Nanobody design against a Hyphomicrobiales histidine kinase

The target is a histidine kinase from Hyphomicrobiales, and the sequence used here may be a single domain of it. The site is formed mostly by helices, with loop residues alongside.

Target sequence: MDMNTAPIFAPPDNPCELRGDHRPVDLVFLSRQTGGDRALEEEVLRLFAKQAAMLGDDLRTLTDNEQRKRQAHTLKGAARAIGAFGLADHALQIETEPDNPAPVTALLREVGTVRDYIASLLR

Starting binder, a 117-residue nanobody (VHH): EVQLVESGGGLVQPGGSLRLSCAASGGTSDNDFTGWFRQAPGKEREFVAAIATDSGSTAYADSVKGRFTISADNSKNTAYLQMNSLKPEDTAVYYCAKLNPAFTFDWGQGTLVTVSS

Predicted starting complex, target first:
């Protein structure tokens, strides 16, 4: 763990999380991660919406279990970094059981929900 | 993996200008997000500016709007921070960073900017 350059975003897999609202993205958490800088928040959210769509498409189409596990792990970490904890939970299910196709539909639905929410924040 | 080399820091008078460069090498995607952050002695690292190098979309902290301009040269994998109208409170170590797919930053080692009479 880097002491002086601790990431602005919380590390993945850290259980320290705030669950005060049920929004697709916990904005209190995100504000803490960005130091309250709105310009940074907006660019991070825009980038995340793009990345989540790409990783979701990978999880729909990839057949190799190792690739699916890696992509799910990446999506889980990214979602936790921005406060999309529900999406991260869906990604964890796929990471844990990469040969089980059943969780993919729920994950893709949540990706859509998160992306719509971000779009409403960015107008 | 990703290597970031900052340059262009130095000592400058208030009202002066500096241009910082951040050259990147290694595996990065075409949709790279490159940012500049700074850390003054005894303070937390703070955001300064960012550019999405694919789209050219930019963002700035309020404290630097109108004075700083971020740009990129994709052919050189280099981002630039033009700093004009510098003030003593801009004194800091400036870090460039690139956002990886897991949404953590890869950081350079920093370049010192000192604004003093």
């Amino acid at each position: 763990m880097d002491m002086n350059t601790a990431p602005i975003f919380a590390p993945p897999d850290n259980p320290c999380e705030l669950r005060g609202d049920h929004r697709p993205v916990d904005l209190v958490f995100l504000s803490r991660q960005t130091g309250g800088d709105r310009a940074l928040e907006e660019e991070v959210l825009r980038l995340f919406a793009k990345q989540a769509a790409m990783l979701g498409d990978d999880l729909r189409t990839l057949t190799d279990n190792e690739q699916r596990k890696r992509q799910a792990h990446t999506l889980k970490g990214a979602a936790r970094a921005i406060g999309a904890f529900g999406l991260a939970d869906h990604a964890l299910q796929i990471e844990t059981e990469p040969d089980n196709p059943a969780p993919v539909t729920a994950l893709l639905r949540e990706v859509g929900t998160v992306r719509d929410y971000i779009a409403s924040l960015l107008r | 993996e990703v290597q970031l080399v900052e340059s262009g820091g130095g000592l400058v008078q208030p009202g002066g200008s500096l241009r910082l460069s951040c050259a990147a090498s290694g595996g990065t995607s075409d949709n790279d997000f490159t940012g500049w952050f700074r850390q003054a002695p005894g303070k937390e690292r703070e955001f300064v500016a960012a550019i999405a190098t694919d789209s050219g979309s930019t963002a700035y902290a309020d404290s630097v709007k109108g004075r700083f301009t971020i740009s990129a040269d994709n052919s050189k994998n280099t981002a630039y921070l033009q700093m004009n109208s510098l003030k003593p409170e801009d004194t800091a170590v400036y870090y460039c960073a690139k956002l990886n797919p897991a949404f953590t930053f890869d950081w350079g080692q920093g370049t010192l900017v000192t604004v003093s009479s």

Every structure and every change in binding described here is a prediction, not a measurement. Residues are numbered sequentially along each chain, not by an antibody scheme, and all mutations are in the binder.

At the start, the binder's CDR3 places F103 against target V44, L47, F48, Q51, A78 and I82, L99 against target L47, and F105 against target F9. In CDR1, F33 lies on target L40, E43 and L47. In CDR2, D54 pairs with target K50 and S57 with target E43. Framework residues F37 and F47 both reach target L40. Each step mutates the current lead, meaning the best design so far.

Step 1. N31M/F33L/P101L changes CDR1 and CDR3. In the starting binder, N31 grazes target L47, F33 covers target L40, E43 and L47, and P101 brushes target T74 and A78. For binding to the target, the combination is predicted to be highly beneficial, and it becomes the current lead. M31 rests on target L47 and Q51, L33 keeps only target L47, and L101 makes just light contacts. Methionine's longer, nonpolar side chain plausibly covers the target leucine better, although this step cannot apportion the gain among the mutations.

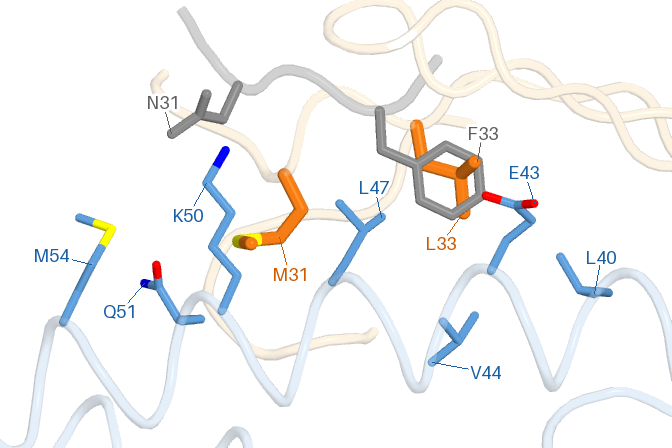
F33L and N31M near target L40, E43, L47 and Q51, with old side chains gray, new ones orange and target residues blue. Each close-up shows one of several predicted models, with close polar atoms joined by dashes; some don't hold up in repeat predictions, and the text doesn't count them.

Step 2. M31D/L33M replaces two binder residues that sit on target L47, with M31 also reaching target Q51. Predicted binding deteriorates sharply, and the current lead stands. D31 only skims target L47 and M54, while M33 lies against target E43 instead. Both positions thus loosen their hold on the target leucine, and a carboxylate is probably a poor neighbor for it.

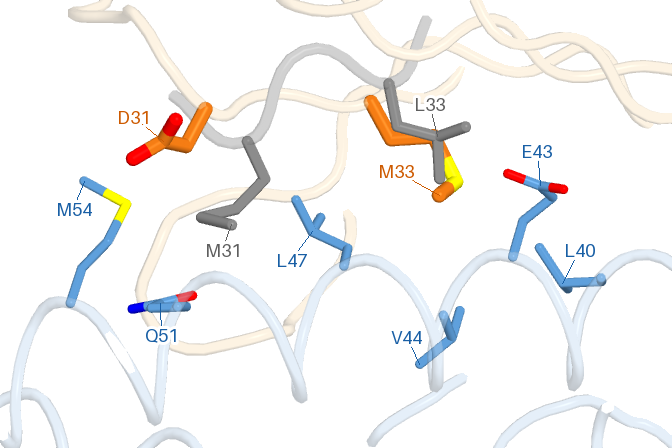
L33M and M31D beside target E43, L47, Q51 and M54.

Step 3. D54G/S57R/A102D alters the charges of CDR2 and CDR3. Binder D54 forms a salt bridge with target K50, S57 hydrogen-bonds to target E43, and A102 lightly touches target G77, A78 and A81. The set greatly weakens predicted binding and is dropped. G54 has no stable contact, R57 forms a salt bridge with target E43 while lying against the like-charged target R46, and D102 keeps alanine's light contacts. The lost D54 pairing, a more flexible CDR2 or an unpartnered charge at 102 could each contribute.

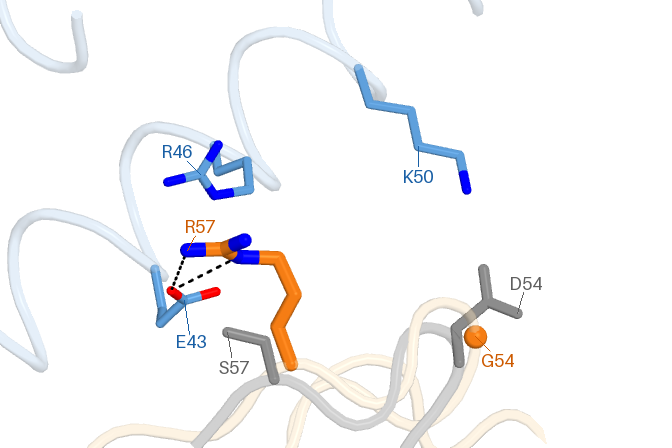
S57R and D54G with target E43, R46 and K50.

Step 4. In A50P/S55E/F103K, binder A50 just reaches target L40, S55 has no lasting contact, and F103 sits among target V44, L47, F48, Q51, A78 and I82. The variant's predicted affinity decreases steeply, so it is set aside. No reliable pose emerges from which to read new contacts. Burying lysine in a largely hydrophobic patch is a likely cost, though proline could also distort the strand leading into CDR2.

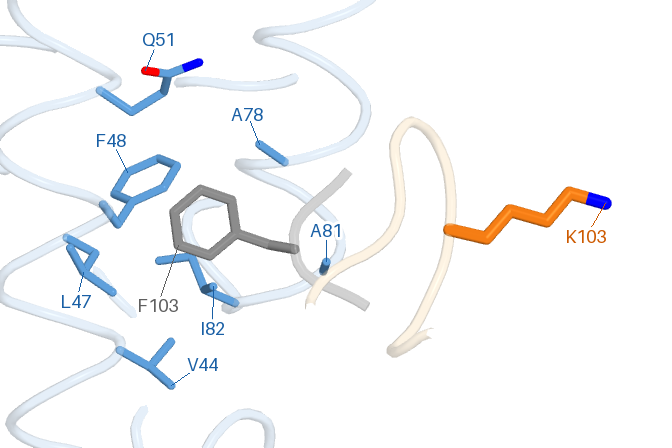
F103K laid onto the earlier design's pose, among target V44, L47, F48, A78 and I82.

Step 5. A50L/A102G/T104I changes three residues with only glancing contacts: A50 with target L40, A102 with target G77, A78 and A81, and T104 with target A81. Owing to these mutations, the modelled complex weakens greatly, and none is kept. The binder cannot be placed with confidence, so contacts offer no explanation. Crowding at 50 or 104 and a looser CDR3 are both possible.

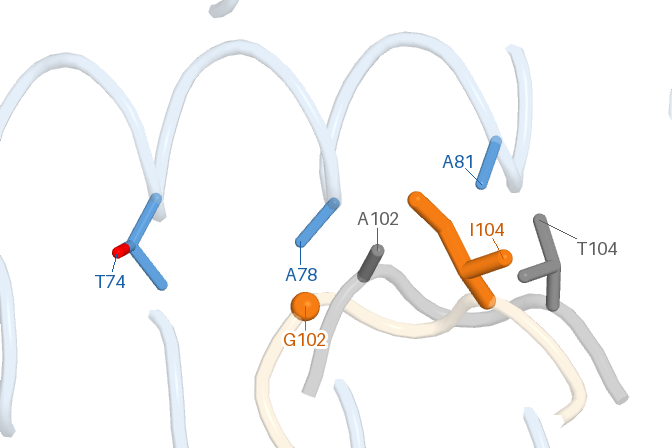
A102G and T104I near target T74, A78 and A81.

Step 6. L33T/A52R replaces binder L33, which rests on target L47, and A52, which grazes target E43. For binding, the pair is predicted to be very harmful, and the current lead is unchanged. The variant's position on the target is uncertain. Threonine may cover the target leucine less well, and arginine may need more room than position 52 offers, despite the acidic residue nearby.

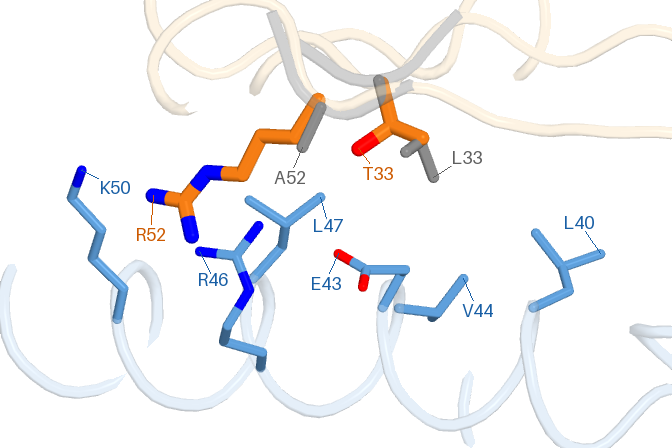
L33T and A52R laid onto the earlier design's pose, near target E43, R46 and L47.

Step 7. L99Y/A102S adds two hydroxyl groups to CDR3. In the current lead, L99 touches target V44 and L47 only lightly, as A102 does target G77, A78 and A81. Computed binding deteriorates severely, and the variant is discarded. There is no dependable pose to inspect, but a large ring with a polar tip may fit poorly beside the nonpolar target residues that binder F103 also uses.

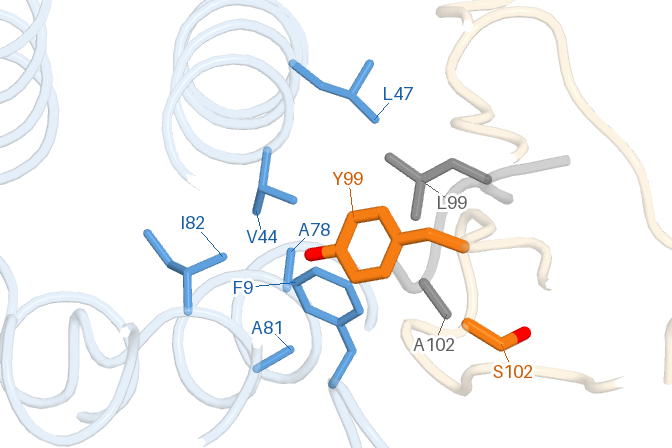
L99Y and A102S with target V44, L47, A78 and A81.

Step 8. L33I/A52K returns to binder L33, on target L47, and A52, at the edge of target E43. The pair strongly weakens predicted binding and is not carried forward. I33 contacts target E43 and L47, and K52 gains a salt bridge with target E43. Elsewhere, however, binder M31 loses target Q51, F37 loses target L40, and S57 loses its hydrogen bond to target E43. The new pairing seems to come at the expense of the wider fit.

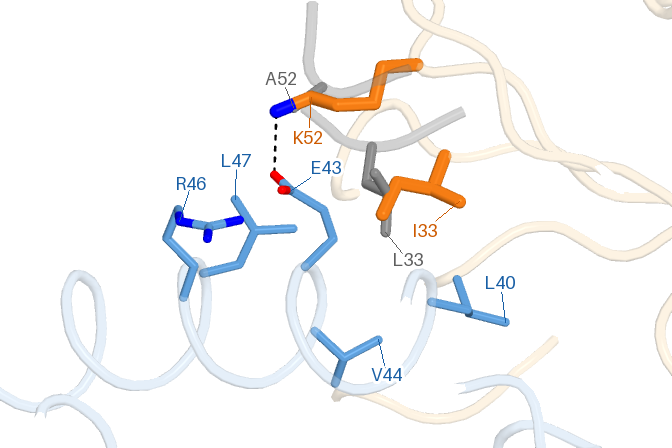
L33I and A52K beside target L40, E43 and L47.

Step 9. S57R alone replaces the serine that hydrogen-bonds to target E43. The variant's predicted affinity increases, and it becomes the current lead. R57 forms a salt bridge with target E43 and lies along both that residue and target R46. The pairing and added contact apparently outweigh repulsion between the two arginines. This suggests that the loss in step 3 involves D54G, A102D or both.

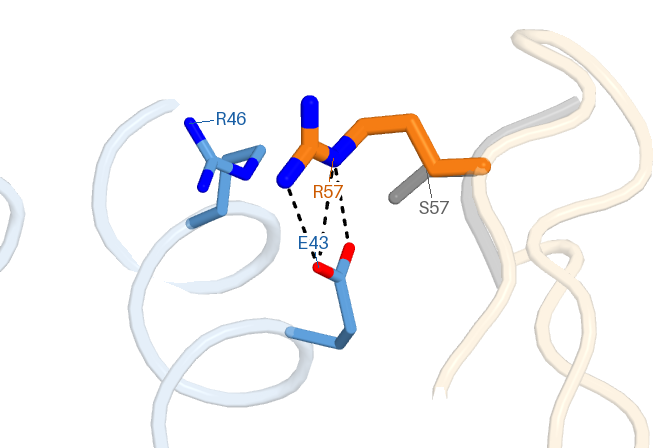
S57R with target E43 and R46.

Step 10. M31T/A102E/F105W changes binder M31, on target L47 and Q51, A102, near target G77, A78 and A81, and F105, which now rests on target L40. With these mutations, the modelled complex stays about as strong as before, and the current lead is retained. T31 merely brushes target L47, E102 hydrogen-bonds to target H73, and W105 stays on target L40. A loss in CDR1 may be cancelling a gain in CDR3.

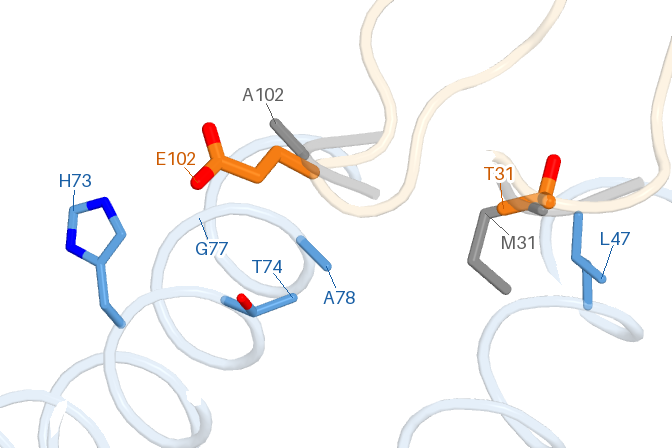
A102E and M31T near target L47, H73 and T74, with the old binder laid onto the new pose.

Step 11. R57T/L99Y/T104M exchanges the binder arginine that contacts target E43 and R46, along with L99 and T104, which skim target V44 and L47 and target A81, respectively. For binding, the set is expected to be very harmful, and it is dropped. No trustworthy pose results. Threonine cannot supply the salt bridge, and L99Y appears in a second large loss, but neither mutation is isolated.

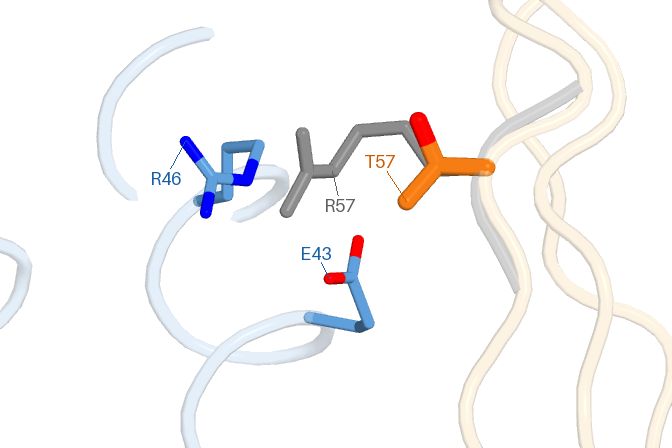
R57T laid onto the earlier design's pose, beside target E43 and R46.

Step 12. M31H substitutes only the methionine lying across target L47 and Q51. Predicted binding deteriorates greatly, so methionine stays. H31 makes no persistent contact, and a new contact between binder L33 and target E43 does not compensate. The stiffer, more polar ring probably cannot follow the helix surface as methionine does.

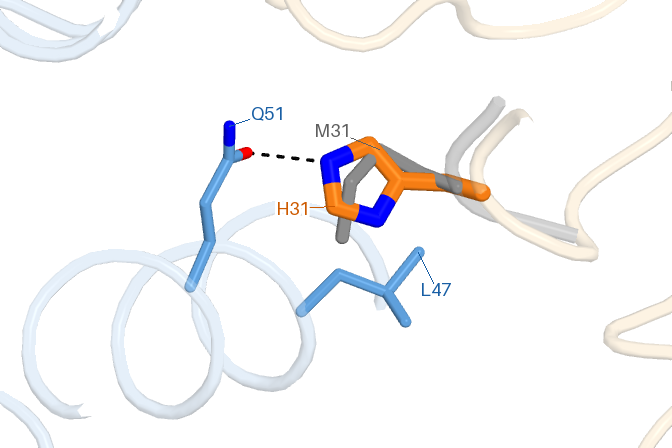
M31H near target L47 and Q51, with the old binder laid onto the new pose.

Step 13. M31T, this time alone, replaces the same contact with target L47 and Q51. It weakens predicted binding, though less drastically than histidine, and is not kept. T31 retains only a faint touch on target L47, presumably because it is too short. The result supports the view that A102E, F105W or both offset a cost in step 10.

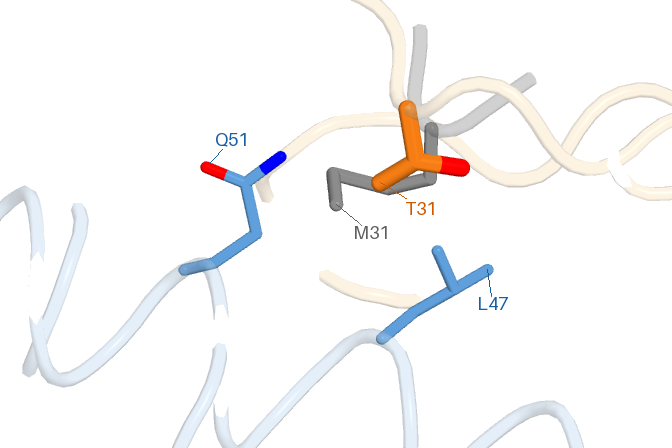
M31T beside target L47 and Q51.

Step 14. D30T/A52N/A102E changes binder D30 and A52, neither in steady contact in the current lead, and A102, which grazes target G77, A78 and A81. The variant's predicted affinity is roughly maintained, and the current lead stands. T30 stays off the target, N52 brushes target L47, and E102 again hydrogen-bonds to target H73. That bond may be worth little because it competes with water, although the other mutations could mask a gain.

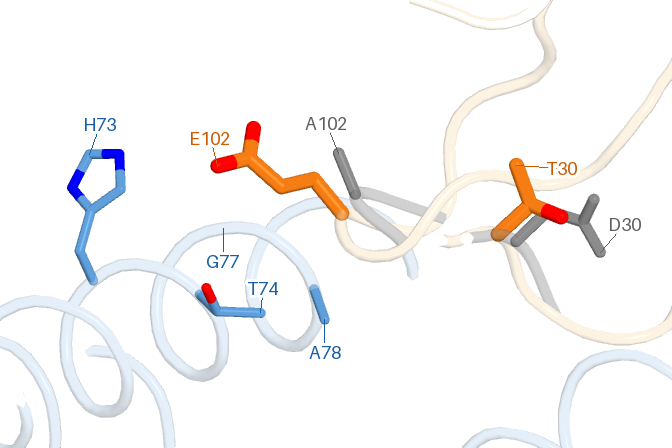
A102E and D30T, shown with target H73, T74, G77 and A78.

Step 15. M31V/A102L/F105Q replaces binder M31, on target L47 and Q51, A102, near target G77, A78 and A81, and F105, on target L40. Owing to these mutations, the computed complex weakens sharply, and the variant is set aside. V31 hardly reaches target L47, L102 meets target T74, and Q105 hydrogen-bonds to the backbone of target P7 and F9. Binder L33 also trades target L47 for E43 and V44, binder L99 settles on target L47, and binder F103 loses target Q51. The new contacts probably fail to repay the lost nonpolar packing at 31 and 105.

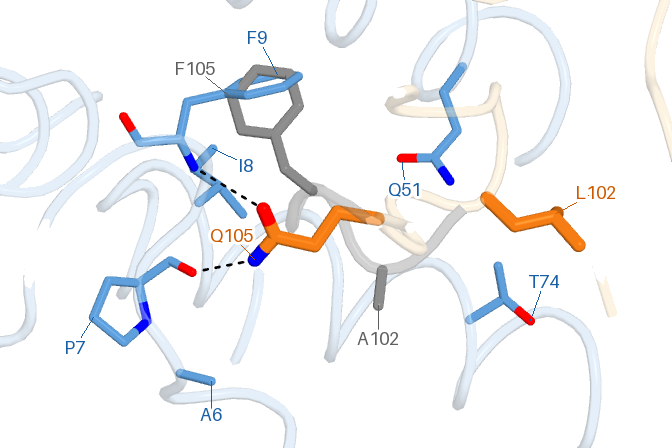
F105Q and A102L near target P7, F9 and T74, with the old binder laid onto the new pose.

Step 16. R57K/A102M/F103V changes binder R57, paired with target E43, the lightly engaged A102, and F103, which spans target V44, L47, F48, Q51, A78 and I82. For binding, the combination is predicted to be severely harmful, and it is discarded. The pose is too uncertain to interpret. Valine is hydrophobic but probably too small to fill the ring's place, though the other mutations may share the cost.

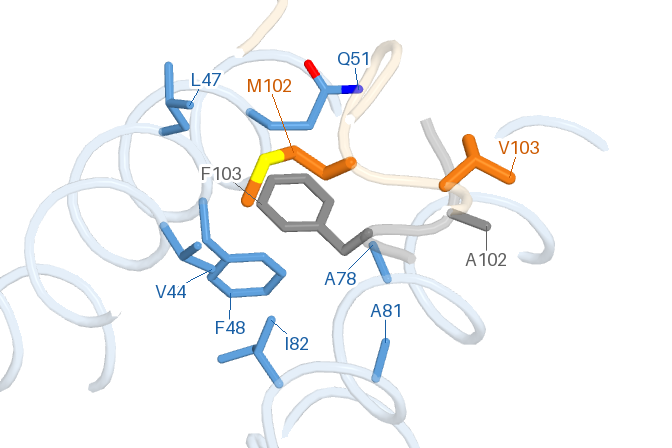
F103V and A102M laid onto the earlier design's pose, among target V44, L47, F48, A78 and I82.

Step 17. A102F/F105W enlarges binder A102, which skims target G77, A78 and A81, and F105, which lies on target L40. Predicted binding improves, and the variant becomes the current lead. F102 rests against target H73, T74 and G77, while W105 spans target F9 and L40. The target glycine likely leaves room for a ring against the helix, and tryptophan's broader face can reach both loop and helix. Neither mutation is tested alone.

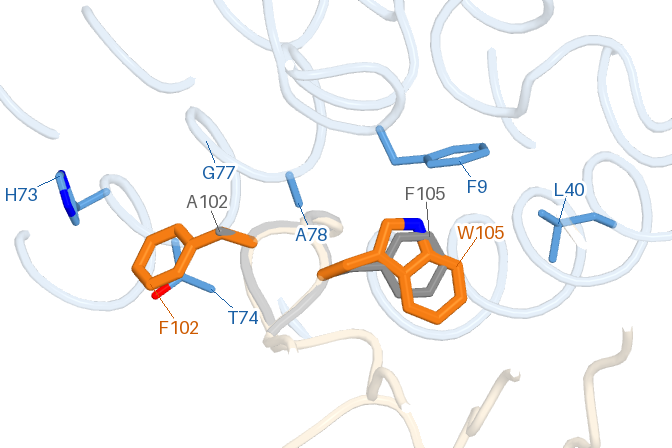
A102F and F105W with target F9, L40, H73, T74 and G77.

Step 18. R57Y/T104V replaces binder R57, which pairs with target E43 and lies along target R46, and T104, now resting on target P11. The pair weakens predicted binding and is not kept. The pose shifts: Y57 contacts target E43 without a salt bridge, V104 only grazes target A81, and W105 loses target F9. Losing the charge pair and the hold on the target's N-terminal loop may both matter.

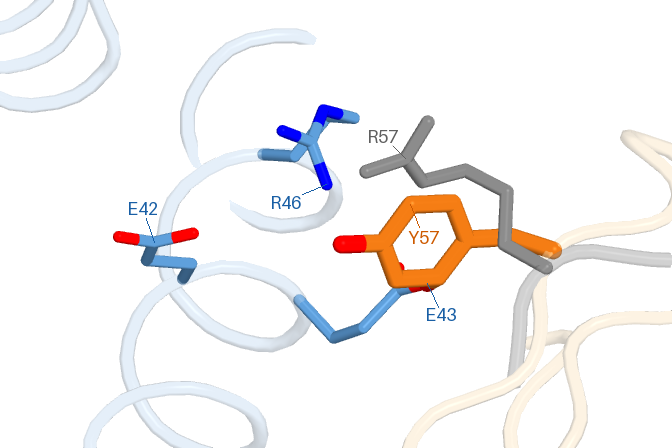
R57Y beside target E42, E43 and R46.

The best design overall comes from step 17 and carries N31M/F33L/S57R/P101L/A102F/F105W. It is predicted to bind far better than the starting nanobody, and its interface is modelled with confidence.

Final sequence: EVQLVESGGGLVQPGGSLRLSCAASGGTSDMDLTGWFRQAPGKEREFVAAIATDSGRTAYADSVKGRFTISADNSKNTAYLQMNSLKPEDTAVYYCAKLNLFFTWDWGQGTLVTVSS

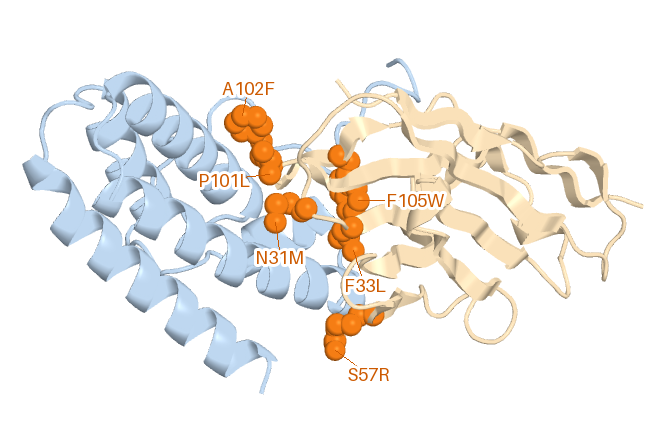
The final complex, with the target pale blue, the binder pale orange and side chains that differ from the start as orange spheres.

The predictions favor broad nonpolar coverage of this target, supported by a charge pair. Binder F103 holds the hydrophobic patch formed by target V44, L47, F48, A78 and I82, while binder M31 and L33 cover target L47. The clearest evidence, from single mutations, favors long, flexible methionine over histidine or threonine at 31, and arginine over serine at 57, opposite target E43. Large aromatics at 102 and 105 are favored as a pair, one beside target H73, T74 and G77 and the other across target F9 and L40. Binder F37, F47 and W107 add framework contacts around those last two target residues, and binder T104 meets target P11.

The predictions disfavor short or polar residues at 31. On the less direct evidence of combined mutations, they also disfavor lysine or valine at 103, tyrosine at 99, long basic residues at 52, proline or leucine at 50, and giving up D54 or R57. A new salt bridge or hydrogen bond is not favored when it comes at the cost of existing packing around target L40, L47 and Q51.